A tyrosine on a helix of our target, a CoA-binding protein from Bacteroidota, was the landmark of the binding site. Its company there included a charged loop and a largely hydrophobic stretch of a second helix. The binder was a nanobody. All the structures and binding effects described here were predicted by computation, and none was measured.

The target sequence: MKNTLIVGATPNEDRYANKAAKRLVDAGHTIIPFGIKKGIVCGKKIINLWENFQDIHTVTLYVGPGRQKEYIKKIIEIKPERVIFNPGTENPDFKLQLEKAGIAYEESCTLVLLSLNKY

The starting nanobody: QVQLQESGGGLVQPGGSLTLSCAASGYIESIFIVGWFRQAPGKENEGVAAIDVKKGTATYADSVKGRFTISRDNAKDTVYLRMNSLKPEDTAIYYCASMNKDYRPPLFFDYWGQGTQVTVSS

Computed backbone of the complex, before any changes:
């Protein structure tokens, strides 16, 4: 079980961030949905204000590089085991900062990882 | 709309090789991931390999890693699955499927091919 912070969560079921949340829960992982949109994801209210999240194994990014800037230091401070850059979220500066902090990352699709049992 | 058509299946002996093709047509600019899945008789559908068609980055299930190679030819709008060192447990119907970048349907993989049979028998 890998407790997962979803940055860019949305209640819109047509978006891959929402589909990823459902698939993560179906695979036995816990999720923390975070983002600017209001709503419910897998029975959890989307958290709209950054917290000092505890026991985060994986951060999966569903926001573009521009919106990532305010989260880089915050994500590093929670010290996840890894950060996943889903397609369209790749950020060279963020990757460099993760390397300096000793935090693993990958440029992968969360849904693909789940479908291949590679999450 | 996207249409996917698999080809290249057949009967092969253990240790043999096959290459499957997944030809895409329609609104192909929206495709960002193509994946191969397989379903053996009486078993659940399982993921085999996937490729990011823009970057060329490939991911493999552990059961096929080192034996199968997924690749793309964007000039032909085709994704390939080269299968080497085939085993009887690789026997299945193989499907290709796509994930699309454009906002769209609620399903995990949006479009699916009709499937191609691969049989590995002594």
């Amino acid at each position: 079980m890998k407790n997962t912070l979803i940055v860019g969560a949305t209640p819109n079921e047509d978006r891959y961030a929402n589909k990823a949340a459902k698939r993560l829960v179906d695979a036995g992982h816990t999720i923390i949905p975070f983002g600017i949109k209001k709503g419910i994801v897998c029975g959890k209210k989307i958290i709209n204000l950054w917290e000092n999240f505890q026991d985060i194994h994986t951060v999966t990014l569903y926001v573009g590089p521009g919106r990532q800037k305010e989260y880089i230091k915050k994500i590093i401070e929670i010290k996840p085991e890894r950060v996943i850059f889903n397609p369209g979220t790749e950020n060279p500066d963020f990757k460099l900062q993760l390397e300096k902090a000793g935090i693993a990352y990958e440029e992968s699709c969360t849904l693909v990882l789940l479908s291949l049992n590679k999450y | 709309q996207v249409q996917l058509q698999e080809s290249g299946g057949g009967l092969v002996q253990p240790g043999g090789s096959l290459t499957l093709s997944c030809a895409a047509s329609g609104y192909i600019e929206s495709i960002f991931i193509v994946g191969w899945f397989r379903q053996a008789p009486g078993k659940e559908n399982e993921g085999v390999a996937a490729i990011d068609v823009k970057k060329g980055t490939a991911t493999y299930a552990d059961s096929v890693k080192g034996r199968f190679t997924i690749s793309r030819d964007n000039a032909k709008d085709t994704v390939y699955l080269r299968m080497n060192s085939l085993k009887p447990e690789d026997t299945a119907i193989y499907y290709c499927a796509s994930m699309n970048k454009d906002y769209r349907p609620p399903l995990f993989f949006d479009y699916w091919g009709q499937g191609t049979q691969v049989t590995v028998s002594s």

Numbering ran sequentially along each chain, with no antibody scheme. At the outset, the nanobody's CDR3 met that tyrosine, target Tyr16, along with nearby Asp14, Arg15 and Lys19. CDR1 and CDR2 rested against target Pro87, Cys109, Val112 and Leu116, while binder Lys55 and Asp62 formed salt bridges with target Glu90 and Lys118, respectively. Every mutation was in the binder, and each variant was compared with the best design so far, the parent sequence.

We began with Met99→Ile in CDR3, where methionine lay against target Tyr16, Cys109 and Leu111. Predicted binding after this mutation was stronger, and the variant became the parent sequence. Isoleucine kept the Tyr16 and Cys109 contacts, and framework Gly47 gained a backbone hydrogen bond to target Ser115, though some packing elsewhere was lost. The shorter, stiffer side chain may have let the nanobody settle differently.

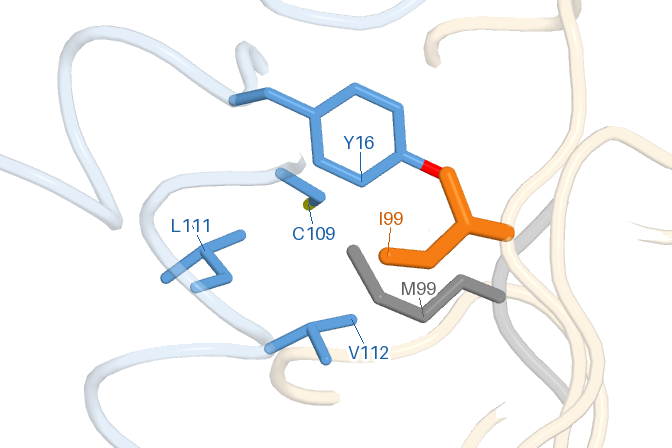
Met99→Ile, with the old side chain in gray, the new one in orange, and target Tyr16, Cys109, Leu111 and Val112 in blue. These views use one predicted model apiece and draw its polar contacts as dashes; a bond that most other predictions lack is treated as absent in the text.

Next came Phe32→His/Lys55→Asn/Thr59→Val/Asn100→Leu. Phe32 had touched target Pro87, Lys55 had paired with target Glu90 and Glu107, Thr59 had met target Leu116, and Asn100 had a backbone hydrogen bond to target Tyr16. With these introduced, the computed verdict was severe impairment. His32 and Val59 held their contacts, but the salt bridges vanished, as did the bonds from binder positions 100 and 110 to Tyr16. Those polar losses probably mattered, though no mutation was tested alone.

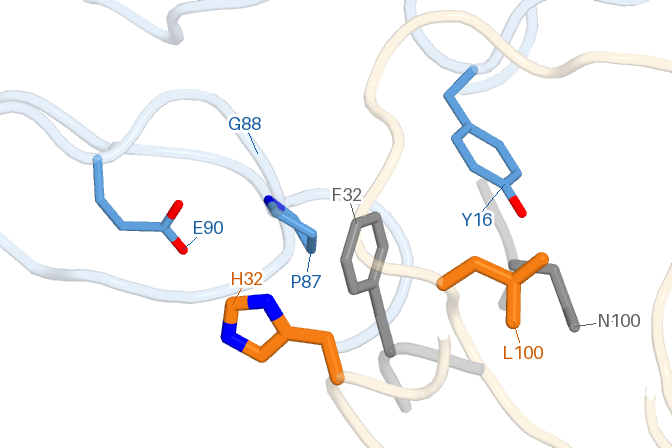
Phe32→His and Asn100→Leu near target Tyr16, Pro87 and Glu90.

Phe108→Gly removed a CDR3 ring that only grazed target Tyr16, Lys19, Arg23, Leu111 and Ser115. Once it was gone, the nanobody was predicted to bind more loosely. Gly108 made a backbone hydrogen bond to Tyr16, while binder Asp110 lost its own. Even a lightly touching ring may have covered useful surface or steadied the loop.

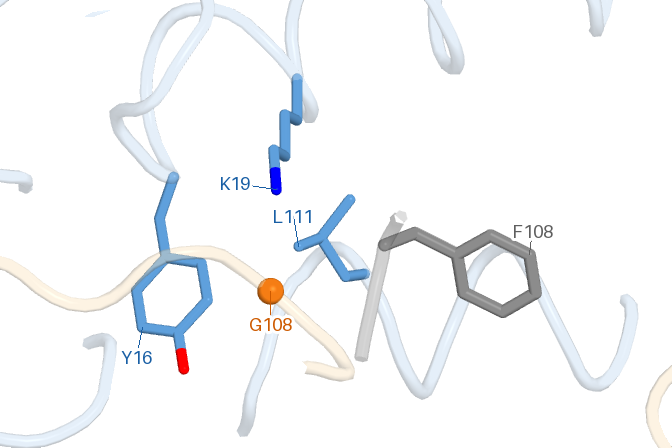
Phe108→Gly near target Tyr16, Lys19 and Leu111, with the old binder overlaid on the new pose.

Arg104→Ile changed a CDR3 residue that had no lasting contact with the target. Relative to the parent sequence, modelled binding deteriorated. Isoleucine found no partner either, and the bond between binder Gly47 and target Ser115 was lost. The local contacts did not explain this result.

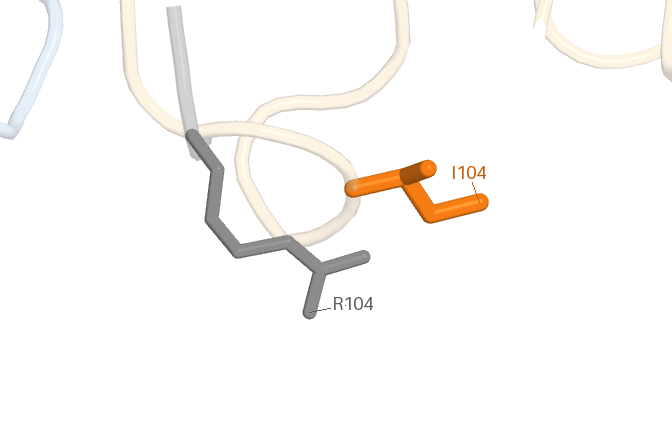
Arg104→Ile, with the old binder overlaid on the new pose and no target residue near enough to draw.

Next door, Pro105→Ile replaced a proline resting against target Lys19. This seemed to hurt predicted binding badly. Isoleucine instead met target Tyr62, elsewhere on the surface, which suggested that a bulky, branched residue here displaced the loop.

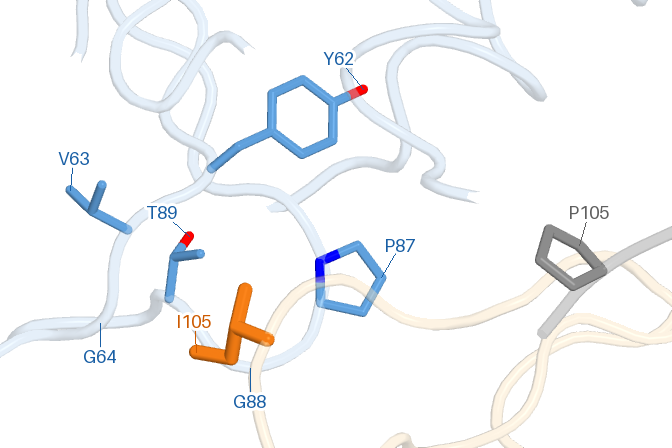
Pro105→Ile near target Tyr62, Val63 and Pro87, with the old binder overlaid on the new pose.

In Thr57→Ser/Arg104→Ile/Pro105→Gly, only the proline had held a steady contact, with target Lys19. Predicted binding afterwards was much stronger, and all three mutations were carried forward. Ser57 stayed unengaged, but Ile104 now lay against target Asp14 and Arg15, and the Gly105 backbone hydrogen-bonded to Lys19 and to the backbone of Asp14. Recall that Ile104 alone had been unfavorable. Glycine's flexibility plausibly brought the loop close enough for its neighbor to become useful, although the glycine was never tested by itself.

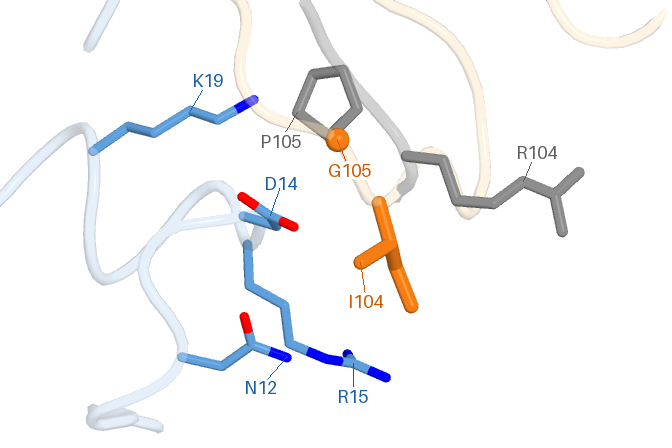
Arg104→Ile and Pro105→Gly beside target Asn12, Asp14, Arg15 and Lys19.

We then saw Tyr103→Lys/Leu107→Asp/Phe108→His/Asp110→Phe. Tyr103 had brushed target Asp14, Tyr16 and Lys19, and Leu107 had a backbone bond to that lysine. Phe108 had leaned on target Arg23, Leu111 and Ser115, and Asp110 had hydrogen-bonded to Tyr16. The computed verdict was impairment. The pose shifted, with His108 meeting target Tyr16, Phe110 meeting target Leu111 and Val112, and Lys103 and Asp107 unengaged. The new packing apparently failed to repay the lost bonds to Tyr16 and Lys19.

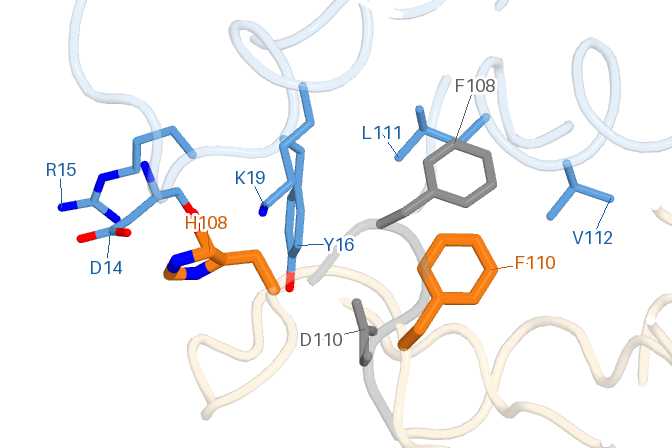
Phe108→His and Asp110→Phe near target Tyr16, Leu111 and Val112, with the old binder overlaid on the new pose.

Ile104→Val/Leu107→Ile/Asp110→Glu altered residues that contacted, in turn, the target's Asp14 and Arg15, its Lys19, and its Tyr16. With these in place, the nanobody was expected to bind far more loosely. Val104 reached only Arg15, positions 107 and 110 lost their hydrogen bonds, and binder Gly105 let go of Asp14. Similar chemistry, it seemed, was no substitute for the same length and branching.

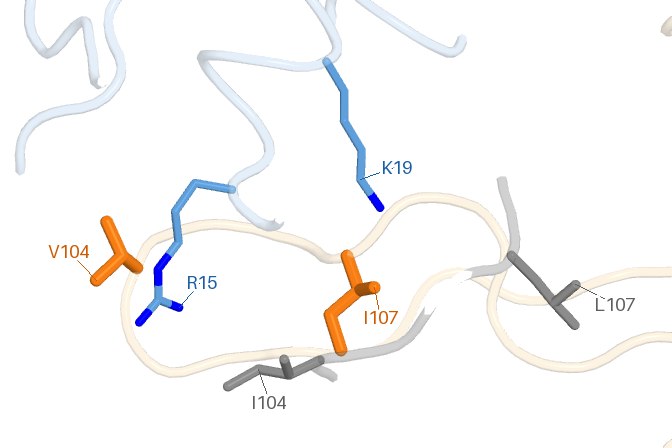
Ile104→Val and Leu107→Ile near target Arg15 and Lys19, with the old binder overlaid on the new pose.

Now consider Glu29→Asp/Phe32→Ile/Leu107→Asn/Phe109→Trp. Glu29 had no regular partner, while the others had contacted target Pro87, Lys19 and Val112, respectively. Relative to the parent sequence, predicted binding improved, and this variant took its place. Asp29 stayed free, Ile32 and Asn107 preserved the old contacts, and Trp109 added packing and a hydrogen bond with target Ser115, although CDR2 lost some packing. The indole, offering both a broad ring and a hydrogen-bond donor, was a plausible but unproven source of the gain.

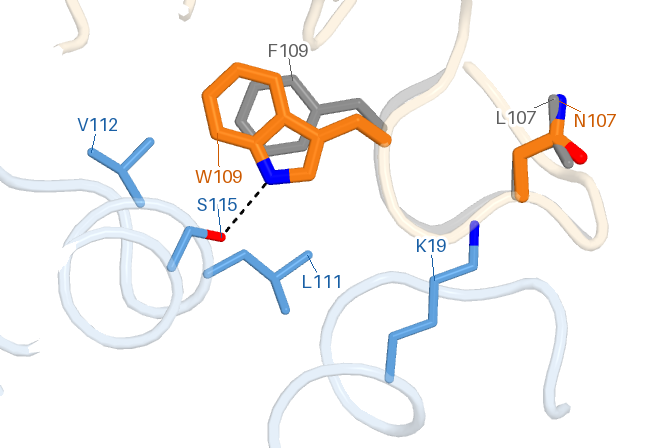
Phe109→Trp and Leu107→Asn beside target Lys19, Val112 and Ser115.

In Tyr103→Ile/Gly105→Lys/Pro106→Gln/Asp110→Tyr, the original Tyr103 and Pro106 had merely skimmed the target, whereas Gly105 had bonded to its Asp14 and Lys19, and Asp110 to its Tyr16. The set appeared to hurt modelled binding greatly. Neither Lys105 nor Tyr110 held a contact, and binder Asn107 lost its bond to Lys19. The loop's hydrogen-bond network had probably come apart.

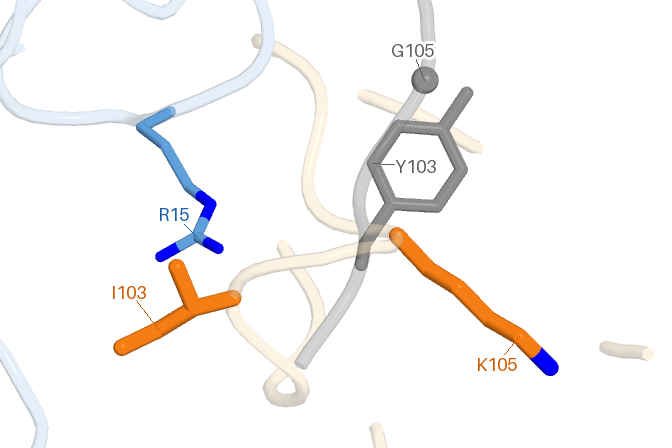
Gly105→Lys and Tyr103→Ile near target Arg15, with the old binder overlaid on the new pose.

Ile33→Tyr/Ile99→Thr/Asn107→Asp/Phe108→Tyr followed. Ile33 had covered target Cys109 and Val112, Ile99 target Tyr16, and Phe108 target Arg23 and Leu111, while Asn107 had bonded to target Lys19. Predicted binding after these mutations was much weaker. Tyr33 kept its partners, but Thr99 left Tyr16, Tyr108 moved onto it, and Asp107 lost the Lys19 bond despite its complementary charge. A rearranged CDR3 was the likely cause.

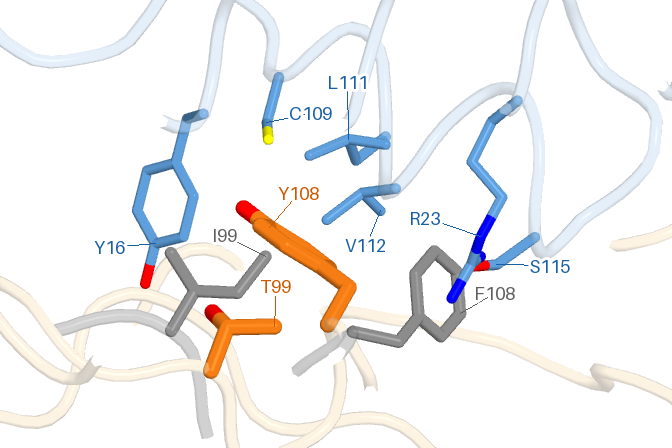
Phe108→Tyr and Ile99→Thr among target Tyr16, Arg23, Cys109, Leu111 and Val112.

Phe108→Gly then returned, this time with the ring seated against target Arg23 and Leu111. The computed verdict was impairment. Glycine made only glancing contacts, binder Asn107 switched its bond from target Lys19 to Arg23, and binder Gly105 lost target Asp14. In both backgrounds, then, the ring appeared to support its neighbors' hydrogen bonds.

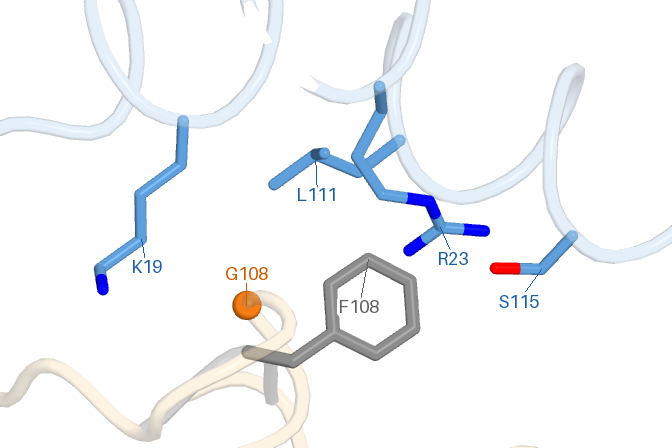
Phe108→Gly beside target Lys19, Arg23, Leu111 and Ser115.

Lys55→Tyr/Gly105→Asn/Phe108→Leu changed that same ring, the lysine paired with target Glu90 and Glu107, and the glycine bonded to target Asp14 and Lys19. This nanobody was predicted to hold the target far more loosely. It took a different pose, with Tyr55 on target Tyr16 and Pro87, Asn105 detached, and Leu108 just reaching target Arg23. Losing anchors in both CDR2 and CDR3 may have let it slide.

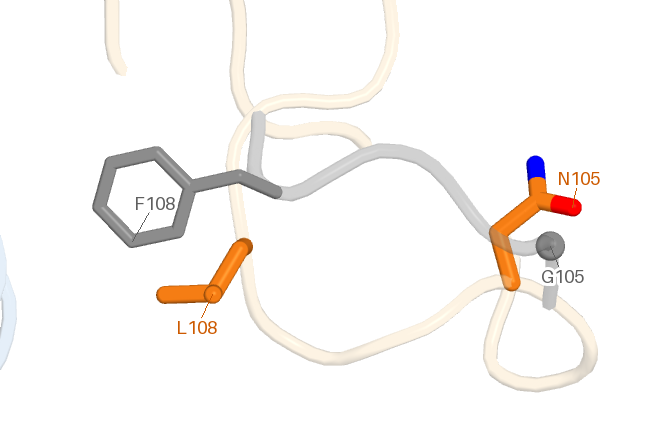
Phe108→Leu and Gly105→Asn, with the old binder overlaid on the new pose and no target residue within drawing range.

Tyr103→Val/Ile104→His/Asn107→Ser involved a lightly engaged tyrosine, the isoleucine on target Asp14 and Arg15, and the asparagine bonded to target Lys19. Against the parent sequence, computed binding deteriorated. Ser107 kept the backbone bond, but His104 touched only Asp14, and binder Gly105 lost its bond to that residue. Histidine perhaps seated the loop less snugly.

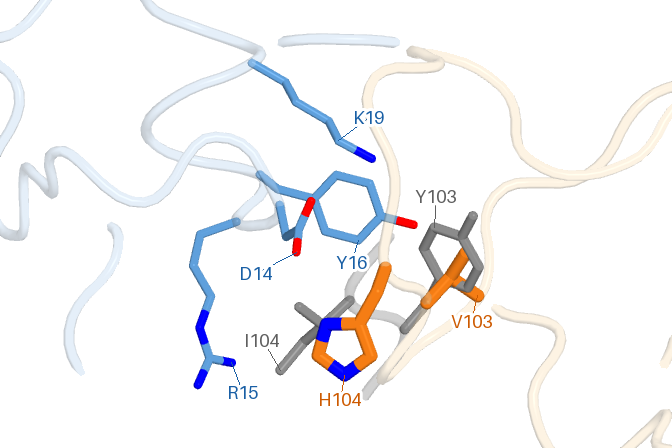
Ile104→His and Tyr103→Val beside target Asp14, Arg15, Tyr16 and Lys19.

Thr59→Leu/Asn100→Gln/Tyr103→Lys/Ile104→Val revisited that tyrosine and isoleucine, along with Thr59, which lay on target Leu116 and Lys118, and Asn100, which bonded to target Tyr16. The combination seemed very harmful to predicted binding. Leu59 additionally reached target Leu113 and Gln100 kept its backbone bond, but Val104 lost target Arg15 and binder Gly105 again lost target Asp14. Extra CDR2 packing apparently could not offset a loosened CDR3.

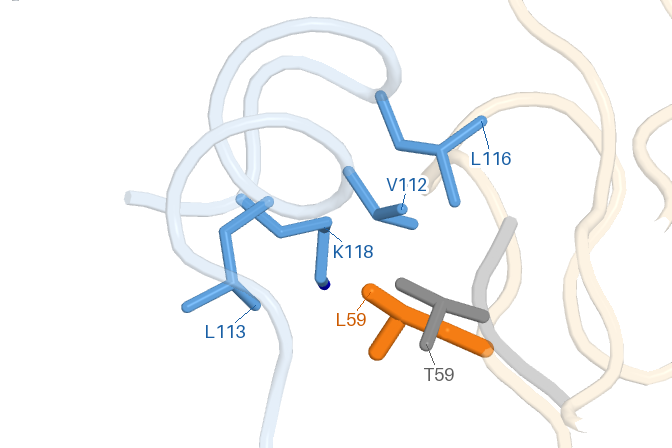
Thr59→Leu beside target Val112, Leu113, Leu116 and Lys118.

In Ala50→Ile/Ile104→Ser/Gly105→Trp/Phe108→Asp, the alanine had grazed target Val112 and Leu116, while the CDR3 residues had engaged target Asp14, Arg15, Lys19, Arg23 and Leu111. Modelled binding afterwards was far weaker. No reliable pose emerged, so there were no contacts to interpret. Crowding at position 105 and lost hydrophobic surface were only reasonable guesses.

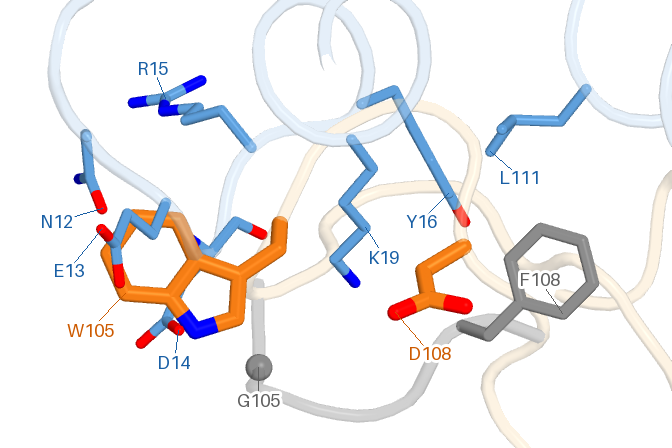
Phe108→Asp and Gly105→Trp near target Asp14, Tyr16, Lys19 and Leu111, with the variant overlaid on the earlier design's pose.

Tyr103→Glu/Gly105→Thr/Asn107→Gln/Phe108→Leu replaced the lightly touching tyrosine, both residues bonded to target Lys19, and the ring on target Arg23 and Leu111. The predicted verdict was severe impairment. Those bonds and that packing survived, but Thr105 lacked glycine's backbone bond to target Asp14, and binder Asp110 no longer pressed against target Tyr16. These losses may have contributed, though they hardly explained so large a drop.

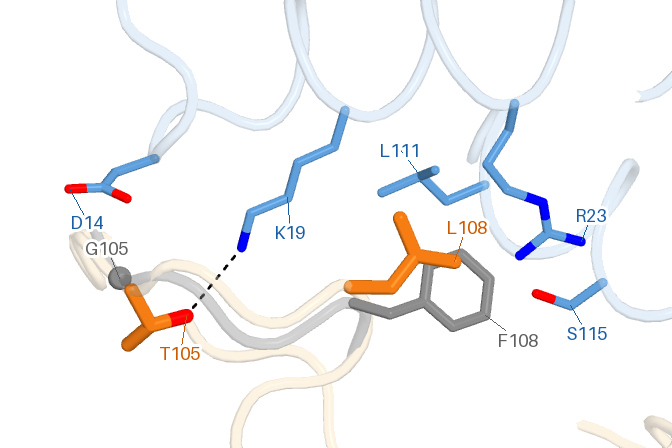
Phe108→Leu and Gly105→Thr beside target Asp14, Lys19, Arg23 and Leu111.

The best design overall therefore carried Glu29→Asp/Phe32→Ile/Thr57→Ser/Met99→Ile/Arg104→Ile/Pro105→Gly/Leu107→Asn/Phe109→Trp. It was predicted to bind far better than the starting nanobody, with a confidently modelled interface.

Its sequence: QVQLQESGGGLVQPGGSLTLSCAASGYIDSIIIVGWFRQAPGKENEGVAAIDVKKGSATYADSVKGRFTISRDNAKDTVYLRMNSLKPEDTAIYYCASINKDYIGPNFWDYWGQGTQVTVSS

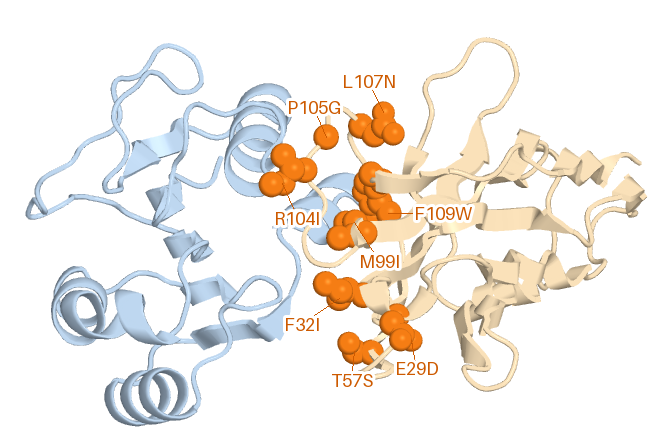
The whole final complex, with the target in pale blue, the binder in pale orange, and side chains that differ from the start as orange spheres.

So what did this target want? Above all, the predictions favored a CDR3 whose backbone could hydrogen-bond to target Asp14 and Lys19, with glycine at binder position 105 and, alongside that glycine, isoleucine at 104. Position 107 bonded through its backbone and did so with several side chains, though not aspartate or isoleucine in the combinations tried. Around target Tyr16, the favored binder residues were a compact, hydrophobic Ile99, Asn100 with its backbone bond, and a short, hydrogen-bonding Asp110.

Along the target's hydrophobic helix, the predictions favored aromatic rings, with binder Phe108 spanning target Leu111 and Arg23, and binder Trp109 on target Val112 and Ser115. Binder Ile33, Phe37, Gly47 and Thr59 completed that face, Ile32 covered target Pro87, and binder Lys55 and Asp62 supplied opposite charges for the target's glutamates and Lys118.

The models argued against stripping away the ring at 108 and, mostly on the evidence of combined mutations, against replacing Gly105, Asp110 or Lys55, or shortening Ile104. New side-chain contacts generally did not pay when they came at the cost of the hydrogen bonds holding CDR3 to the target.